An exposed tryptophan marks this site: a broad, greasy side chain that the binder meets from several directions. The target is a cupin domain-containing protein from the Terrabacteria group, and the binder is a nanobody. Every structure and every outcome here is computed by a model that predicts structures and judges their interfaces; nothing is measured. Numbering runs sequentially along each chain.

Target: MRIYNNRNTHLFCGHWNGSPVEIGEAFLTEVSQTEVRHKHPYHEYYVVLEGEAELELEGQRVPLKAGSVVMVEPGEWHEVVAISAQGARWVIIKERSEPNSKIIQD

Starting binder: QVQLVQSGGGLVQAGGSLRLSCAASVRISDLFSMGWYRQAPGKQRELVADIFNDGDTQYADSGKGRFTISRDNAKNTVYLQMNRLKPEDTAVYYCHALIPSPGAVEAWGQGTQVTVSS

Predicted complex (target, then binder):
Amino acid sequence: MRIYNNRNTHLFCGHWNGSPVEIGEAFLTEVSQTEVRHKHPYHEYYVVLEGEAELELEGQRVPLKAGSVVMVEPGEWHEVVAISAQGARWVIIKERSEPNSKIIQD
Amino acid sequence: QVQLVQSGGGLVQAGGSLRLSCAASVRISDLFSMGWYRQAPGKQRELVADIFNDGDTQYADSGKGRFTISRDNAKNTVYLQMNRLKPEDTAVYYCHALIPSPGAVEAWGQGTQVTVSS
């Protein structure tokens, strides 16, 4: 099974290894390490393992705290807008892994 | 943002060859993969070839044995050599990069037309 693995980021499964579901995790300290504002036609889950961050979801700030699970519904605009000074670790689960599925606002 | 700038493409007779190039705005060794997808009129965008950060490659059946993907890390560029082209290879070819993030992030080139005449 082909995975991406470096110190701070792990991409465990997705279209690159034949998985229908996409799962990855990372430890992040800066918002610039995260995706720009985007949407896609499937559910996505943030599972927060440590630290704190904030997700902007359709114009509302949603806290990402250790132990939180946040679901993004299909078509909802979202982006991480803040990460605590000590950093945060979360898992992203996407119900589908489709390389041409994201829409970026611009 | 990762920028992908494509070059190559054009019109070629069946049996001919083309080489596509794609230059990345970042070190390609920092990406999980780079490669090409293609889209013919009325069809979905489909994988053509990938090269991964460890140098491993994968090819769609439609181009296997005729197409070769390669990279030059010093130039941050990947290449698709397309030989023995057929009219069925006519499509817009898009460079693709898979960027490491908790959820994988995709970057796309602008697309280049490849037209294979009989």

The tryptophan is the target's W16. In the starting model, the binder's F32 (CDR1), F52 (CDR2), and L98 and A104 (CDR3) all pack on it. Beside it, the target's R2 forms salt bridges with the binder's D54 and D56. Farther along CDR3, the binder's P102 sits on a patch that includes the target's L28, W90 and I92, while E106 reaches the target's H15 and P99. The starting binder is the first working design; each mutant is compared with the working design of its moment.

### Mutant 1: P102V

Entry note: the P102V variant of this binder is predicted to bind the target about as tightly as the working design. P102, in CDR3, shares a backbone-to-backbone hydrogen bond with the target's G24 and packs on E25, A26, L28, W90 and I92. V102 keeps only the packing on L28, W90 and I92, while the binder's S101 side chain gains a hydrogen bond to the backbone of the target's Q33. Valine is still greasy, which probably helps it stay on this patch. The edit is not carried forward.

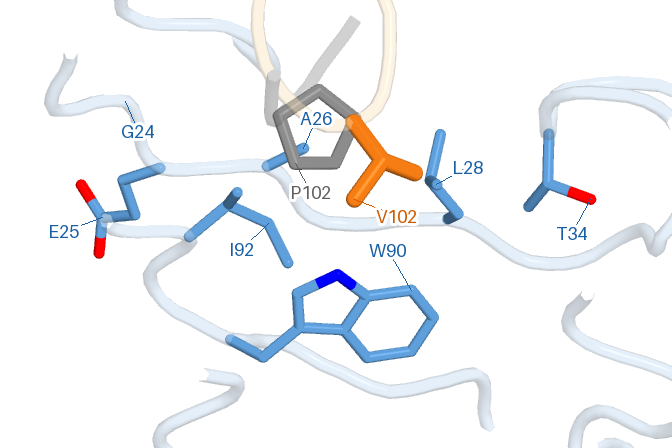
The P102V edit, with the old side chain in gray, the new one in orange, and target residues including L28, W90 and I92 in blue. Dashes in these pictures mark polar contacts in a single prediction; the text counts only contacts that most of the models share.

### Mutant 2: F32Q + P100G + P102T

Carrying F32Q + P100G + P102T, the binder is, in relation to the working design, severely impaired in predicted binding. Before the edits, F32 in CDR1 packs on the target's I3, Y4, L11 and W16, P100 in CDR3 packs on Y4, and P102 covers the L28, W90 and I92 patch. Afterward, the model cannot settle any of the new residues at the interface. Glutamine and threonine put polar groups against greasy surroundings, a likely handicap, but the edits came together and none can be singled out. The working design stays.

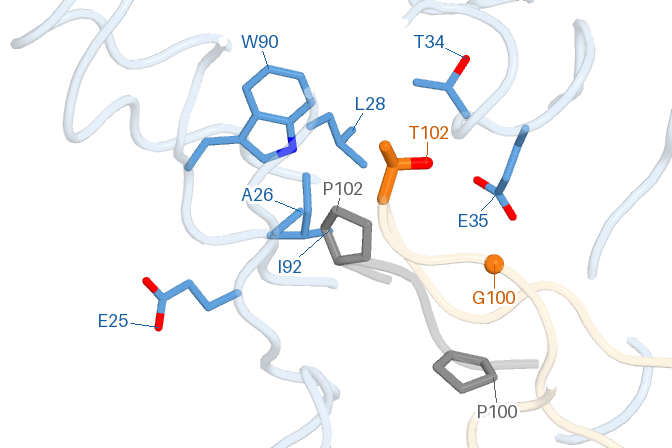
The P100G and P102T edits, shown with target residues including L28, W90 and I92.

### Mutant 3: D56Q + G103F

Basically, D56Q + G103F pushes predicted binding sharply downward. D56, in CDR2, packs on the target's R2 and forms a salt bridge with it. G103, in CDR3, only grazes the target's L11, E22, E35, I92 and K94. Neither Q56 nor F103 has a placement that can be trusted. Glutamine has no charge to offer R2, and phenylalanine is far bulkier than glycine; either could contribute, and the result does not separate them. The working design stays.

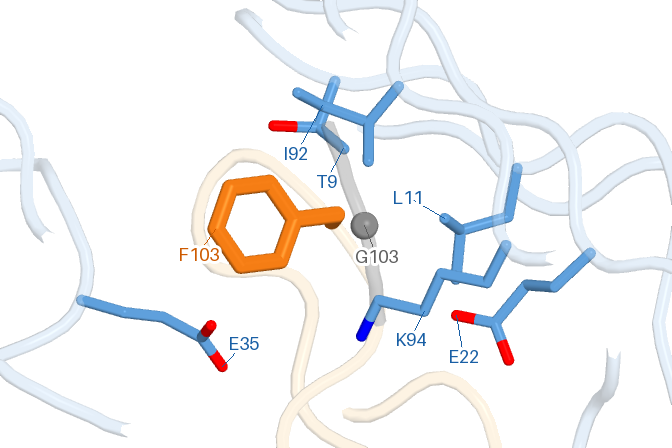
The G103F edit, shown with the target's T9, L11, E22, E35, I92 and K94.

### Mutant 4: L98W

It is L98W that is being evaluated, and the resulting binder is predicted to be a much looser binder of the target than the working design. L98, in CDR3, packs on the target's W16. With W98, the model gives no dependable position for the new side chain. Tryptophan is much larger than leucine, so the likeliest problem is lack of room beside W16. The edit is dropped.

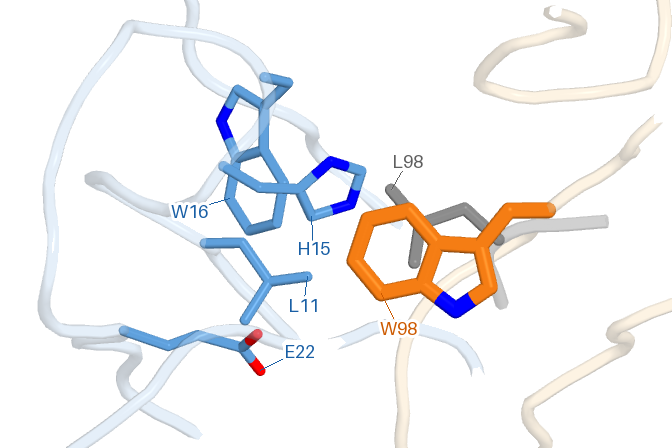
The L98W edit, shown with the target's L11, H15, W16 and E22.

### Mutant 5: E106S

Entry note: the E106S variant of this binder is predicted to bind the target far less tightly than the working design. E106, near the end of CDR3, hydrogen-bonds to the target's H15 and packs on P99. S106 has no reliable contacts to read. Serine is shorter and carries no charge, so it probably cannot stand in for glutamate at both neighbors. The working design stays.

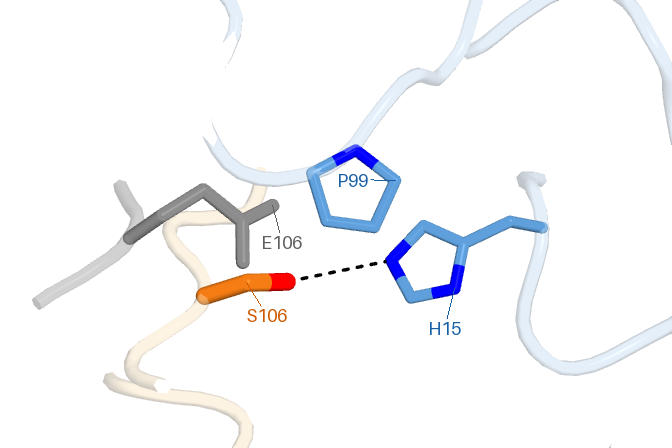
The E106S edit, shown with the target's H15 and P99.

### Mutant 6: V105I

Carrying V105I, the binder is, in relation to the working design, improved in predicted binding. V105, in CDR3, packs on the target's E35; I105 packs on both T34 and E35. Elsewhere in the loop, the binder's L98 now also packs on the target's H15, and the S101 side chain hydrogen-bonds to the backbone of Q33. Isoleucine is slightly larger than valine and just as greasy, which plausibly accounts for the added packing. The mutant becomes the working design.

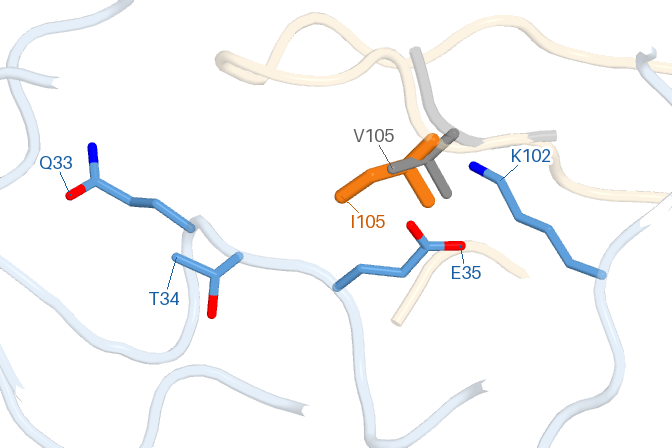
The V105I edit, shown with the target's Q33, T34, E35 and K102.

### Mutant 7: A104L + I105H

Basically, A104L + I105H pushes predicted binding steeply downward. A104, in CDR3, packs on the target's L11 and W16, and its backbone hydrogen-bonds to E22 and K102. I105 packs on T34 and E35. Neither L104 nor H105 is placed with any certainty. Leucine is much larger than alanine, and histidine swaps a greasy side chain for a polar one; both are plausible faults, but the pair cannot be split. The working design stays.

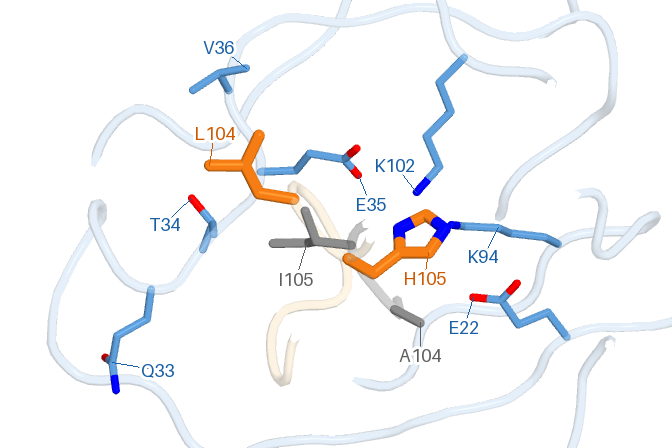
The A104L and I105H edits, laid onto the earlier design's pose, with target residues including E22, T34, E35 and K102.

### Mutant 8: S101D

It is S101D that is being evaluated, and the resulting binder is predicted to be a far looser binder of the target than the working design. The S101 side chain, in CDR3, hydrogen-bonds to the backbone of the target's Q33. No trustworthy contact replaces it with D101. Aspartate is slightly larger than serine and brings a negative charge, which may be unwelcome where a small neutral group fitted. The edit is dropped.

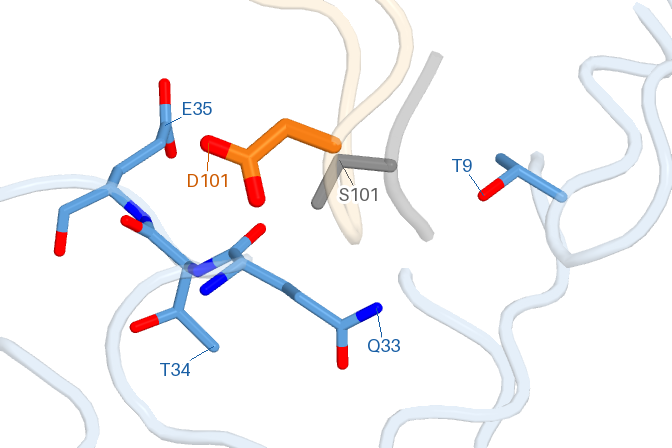
The S101D edit, shown with the target's T9, Q33, T34 and E35.

### Mutant 9: L98F

Entry note: the L98F variant of this binder is predicted to bind the target far less tightly than the working design. L98 packs on the target's H15 and W16, and F98 cannot be located well enough to say what it touches. Phenylalanine is smaller than the tryptophan tried here earlier, yet it is still a bulky aromatic ring, so size again looks like the probable obstacle. The working design stays.

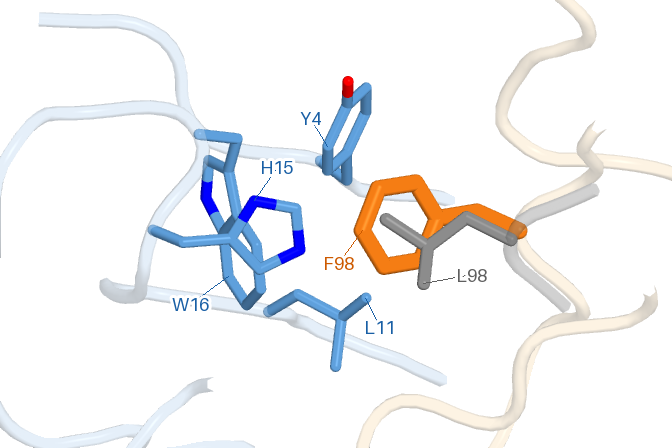
The L98F edit, shown with the target's Y4, L11, H15 and W16.

### Mutant 10: S101G + I105T

Carrying S101G + I105T, the binder is, in relation to the working design, severely impaired in predicted binding. S101 holds the backbone of the target's Q33 through its side chain, and I105 packs on T34 and E35. The positions of G101 and T105 are both too uncertain to interpret. Glycine has no side chain to make that hydrogen bond, and threonine is less greasy than isoleucine; the shares of blame remain unknown. The working design stays.

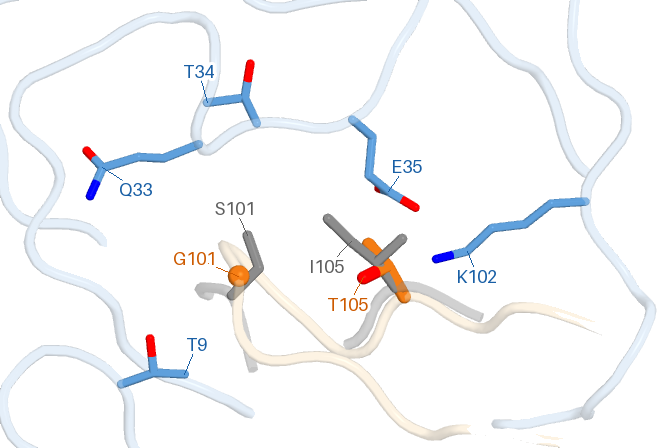
The S101G and I105T edits, shown with target residues including Q33, T34 and E35.

### Mutant 11: F52W + D54W + P102I

Basically, F52W + D54W + P102I pushes predicted binding far downward. In CDR2, F52 packs on the target's R2 and W16, while D54 has no steady target contact in this working design. In CDR3, P102 packs on E25, A26, L28, W90 and I92. None of the replacements finds a clear place. All of them add bulk, which may crowd the interface, but nothing shows which edit matters most. The working design stays.

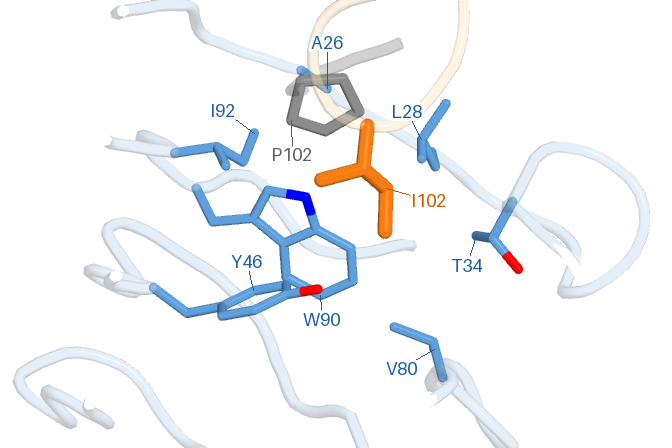
The P102I edit, shown with target residues including A26, L28, W90 and I92.

### Mutant 12: F52V + A104N

It is F52V + A104N that is being evaluated, and the resulting binder is predicted to be a much looser binder of the target than the working design. F52 packs on the target's R2 and W16. A104 packs on L11 and W16, with its backbone hydrogen-bonded to E22 and K102. V52 and N104 are both left without a secure pose. Valine is smaller and lacks an aromatic ring, while asparagine is larger and more polar than alanine; either change could hurt. The working design stays.

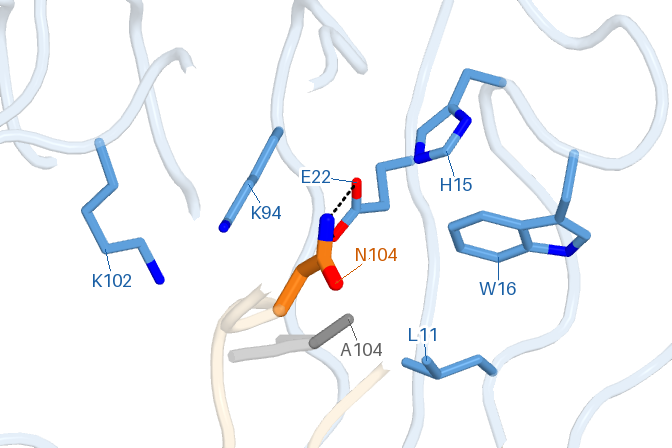
The A104N edit, shown with target residues including L11, W16, E22 and K102.

### Mutant 13: F32Q + N53Y + A104E

Entry note: the F32Q + N53Y + A104E variant of this binder is predicted to bind the target far less tightly than the working design. F32 packs on the target's R2, I3, Y4, L11 and W16. N53, in CDR2, only brushes Y4, and A104 sits against L11 and W16 with its backbone bonded to E22 and K102. The model is unsure of all the new side chains. Polar glutamine in greasy company and a charged glutamate near E22 are both suspect, though the joint result proves neither. The working design stays.

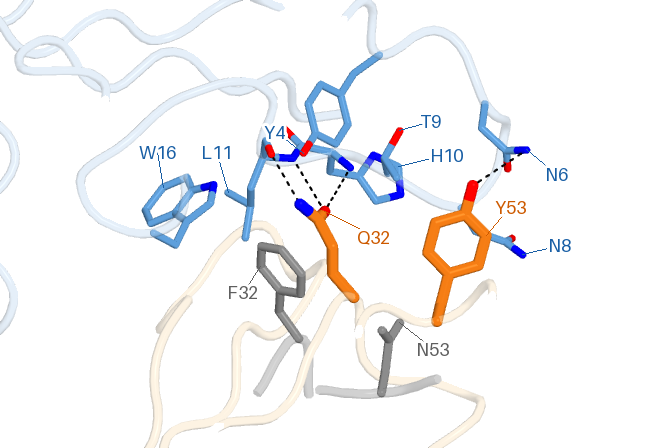
The F32Q and N53Y edits, shown with target residues including Y4, L11 and W16.

### Mutant 14: L98I + P102V

Carrying L98I + P102V, the binder is, in relation to the working design, improved in predicted binding. I98 packs on the target's H15 and W16, just as L98 does. V102 packs on A26, L28, W90, V91 and I92 and shares a backbone-to-backbone hydrogen bond with E25. The binder's H96 gains packing on P99, while A104 loses its packing on L11. Both new side chains are greasy and modest in size, which seems to suit these spots. P102V alone was roughly neutral in the starting binder, so L98I may matter more, but it is not isolated. The mutant becomes the working design.

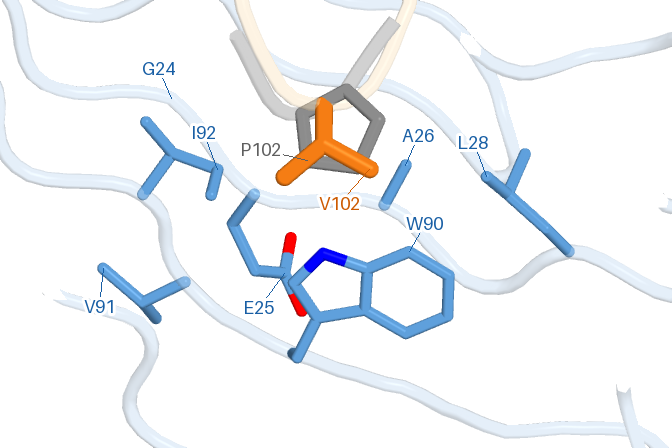
The P102V edit, shown with target residues including E25, L28, W90, V91 and I92.

### Mutant 15: F32Y

Basically, F32Y pushes predicted binding sharply downward. F32 packs on the target's I3, Y4, L11 and W16, whereas Y32 has no well-defined position. Tyrosine keeps the aromatic ring and adds a hydroxyl, so the added polar group is the natural suspect among these largely greasy neighbors. The working design stays.

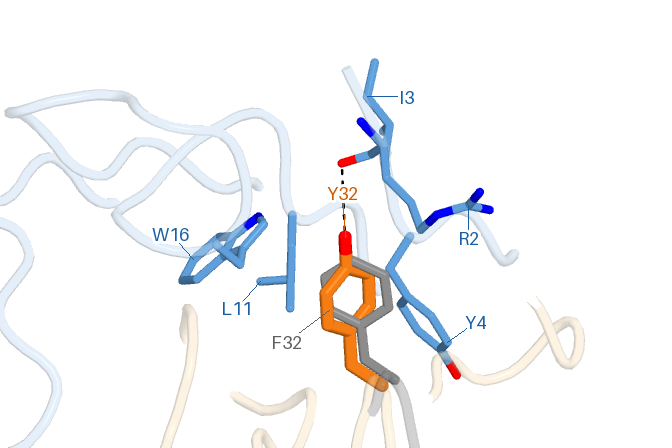
The F32Y edit, shown with the target's R2, I3, Y4, L11 and W16.

### Mutant 16: D56E + V102A + G103E

It is D56E + V102A + G103E that is being evaluated, and the resulting binder is predicted to be a tighter binder of the target than the working design. E56 keeps the salt bridge with the target's R2 and adds packing on it. A102 gives up V102's backbone hydrogen bond with E25, but packs on E25, W90 and I92. G103 merely skims L11 and E22; E103 packs on I92 and K94 and forms salt bridges with K94 and K102, despite the like charges of E22 and E44 nearby. The binder's N53 gains packing on Y4, and H96 loses its packing on P99. The new opposite-charge pairs are a reasonable source of the gain, although the edits are not separated. The mutant becomes the working design.

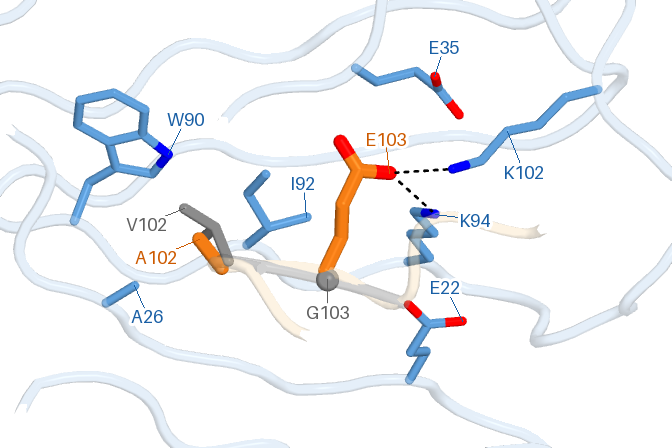
The V102A and G103E edits, shown with target residues including E22, W90, I92, K94 and K102.

### Mutant 17: E103G + I105V

Entry note: the E103G + I105V variant of this binder is predicted to bind the target less tightly than the working design. G103 loses the salt bridges with the target's K94 and K102 and only skirts L11, E22 and I92. V105 keeps packing on E35 but not on T34. The binder's A102 regains a backbone-to-backbone hydrogen bond with E25 while losing its packing there. Lost charge pairing and a smaller greasy side chain both fit the decline, and their shares are unknown. The working design stays.

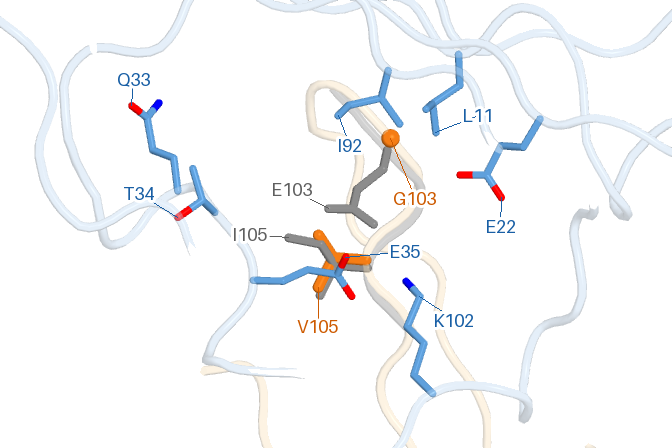
The E103G and I105V edits, shown with target residues including E22, T34, E35, I92 and K102.

### Mutant 18: P100L

Carrying P100L, the binder is, in relation to the working design, severely impaired in predicted binding. P100, in CDR3, packs on the target's Y4; L100 has no position firm enough to describe. Leucine is larger and more flexible than proline, which may disturb the fit, though the contacts themselves do not explain so large a drop. The edit is dropped.

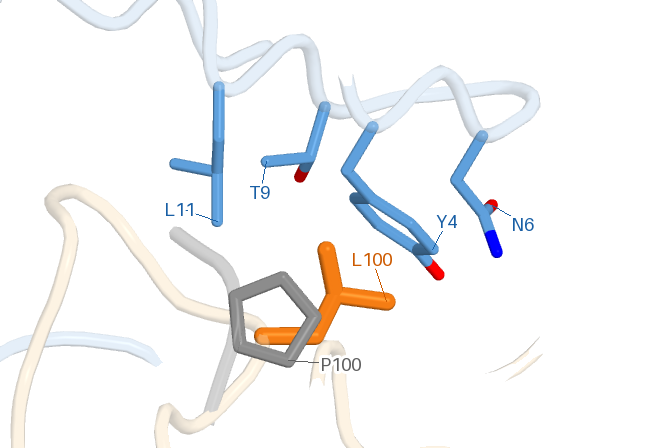
The P100L edit, shown with the target's Y4, N6, T9 and L11.

### The overall best

The best design is the one from mutant 16, carrying D56E, L98I, P102A, G103E and V105I relative to the starting binder. It is predicted to bind far more tightly than that start, with a confidently modelled interface.

Final binder: QVQLVQSGGGLVQAGGSLRLSCAASVRISDLFSMGWYRQAPGKQRELVADIFNDGETQYADSGKGRFTISRDNAKNTVYLQMNRLKPEDTAVYYCHAIIPSAEAIEAWGQGTQVTVSS

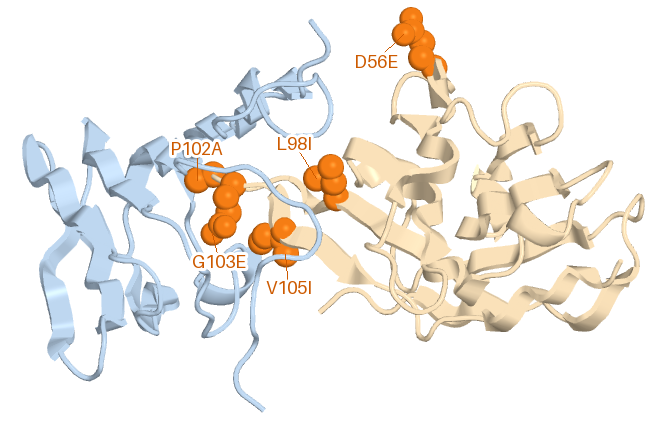
The whole final complex, with the target in pale blue, the binder in pale orange, and the side chains that differ from the start as orange spheres.

### What this target wants from a binder

The predictions favor a greasy, closely fitted center around the target's W16. Position 32 wants phenylalanine: tyrosine alone is predicted to be much worse, and glutamine appears only in mutants that fail badly. Position 98 wants a medium-sized aliphatic side chain, leucine or isoleucine, and not a large aromatic ring. Phenylalanine at 52 and alanine at 104 look worth keeping, but their replacements were tried only alongside other edits, so that advice is less certain.

Around this center, charge should match charge. An acid at 56 suits the target's R2, and glutamate at 103 can pair with K94 and K102; the support for both comes from combined edits. Glutamate at 106 serves H15 and P99, and serine is a poor substitute in the predictions. More acid is not always better: at 101, aspartate is strongly disfavored, while serine can hold the backbone of Q33.

The rest of CDR3 rewards restraint. Position 102 accepts proline, valine or alanine against W90 and I92, while the threonine and isoleucine mutants fail in company with other edits. Position 105 favors isoleucine over valine, a preference tested on its own. Position 100 is best left as proline. The framework's Y37 and W108 pack on P99 and were never varied, so their importance remains open.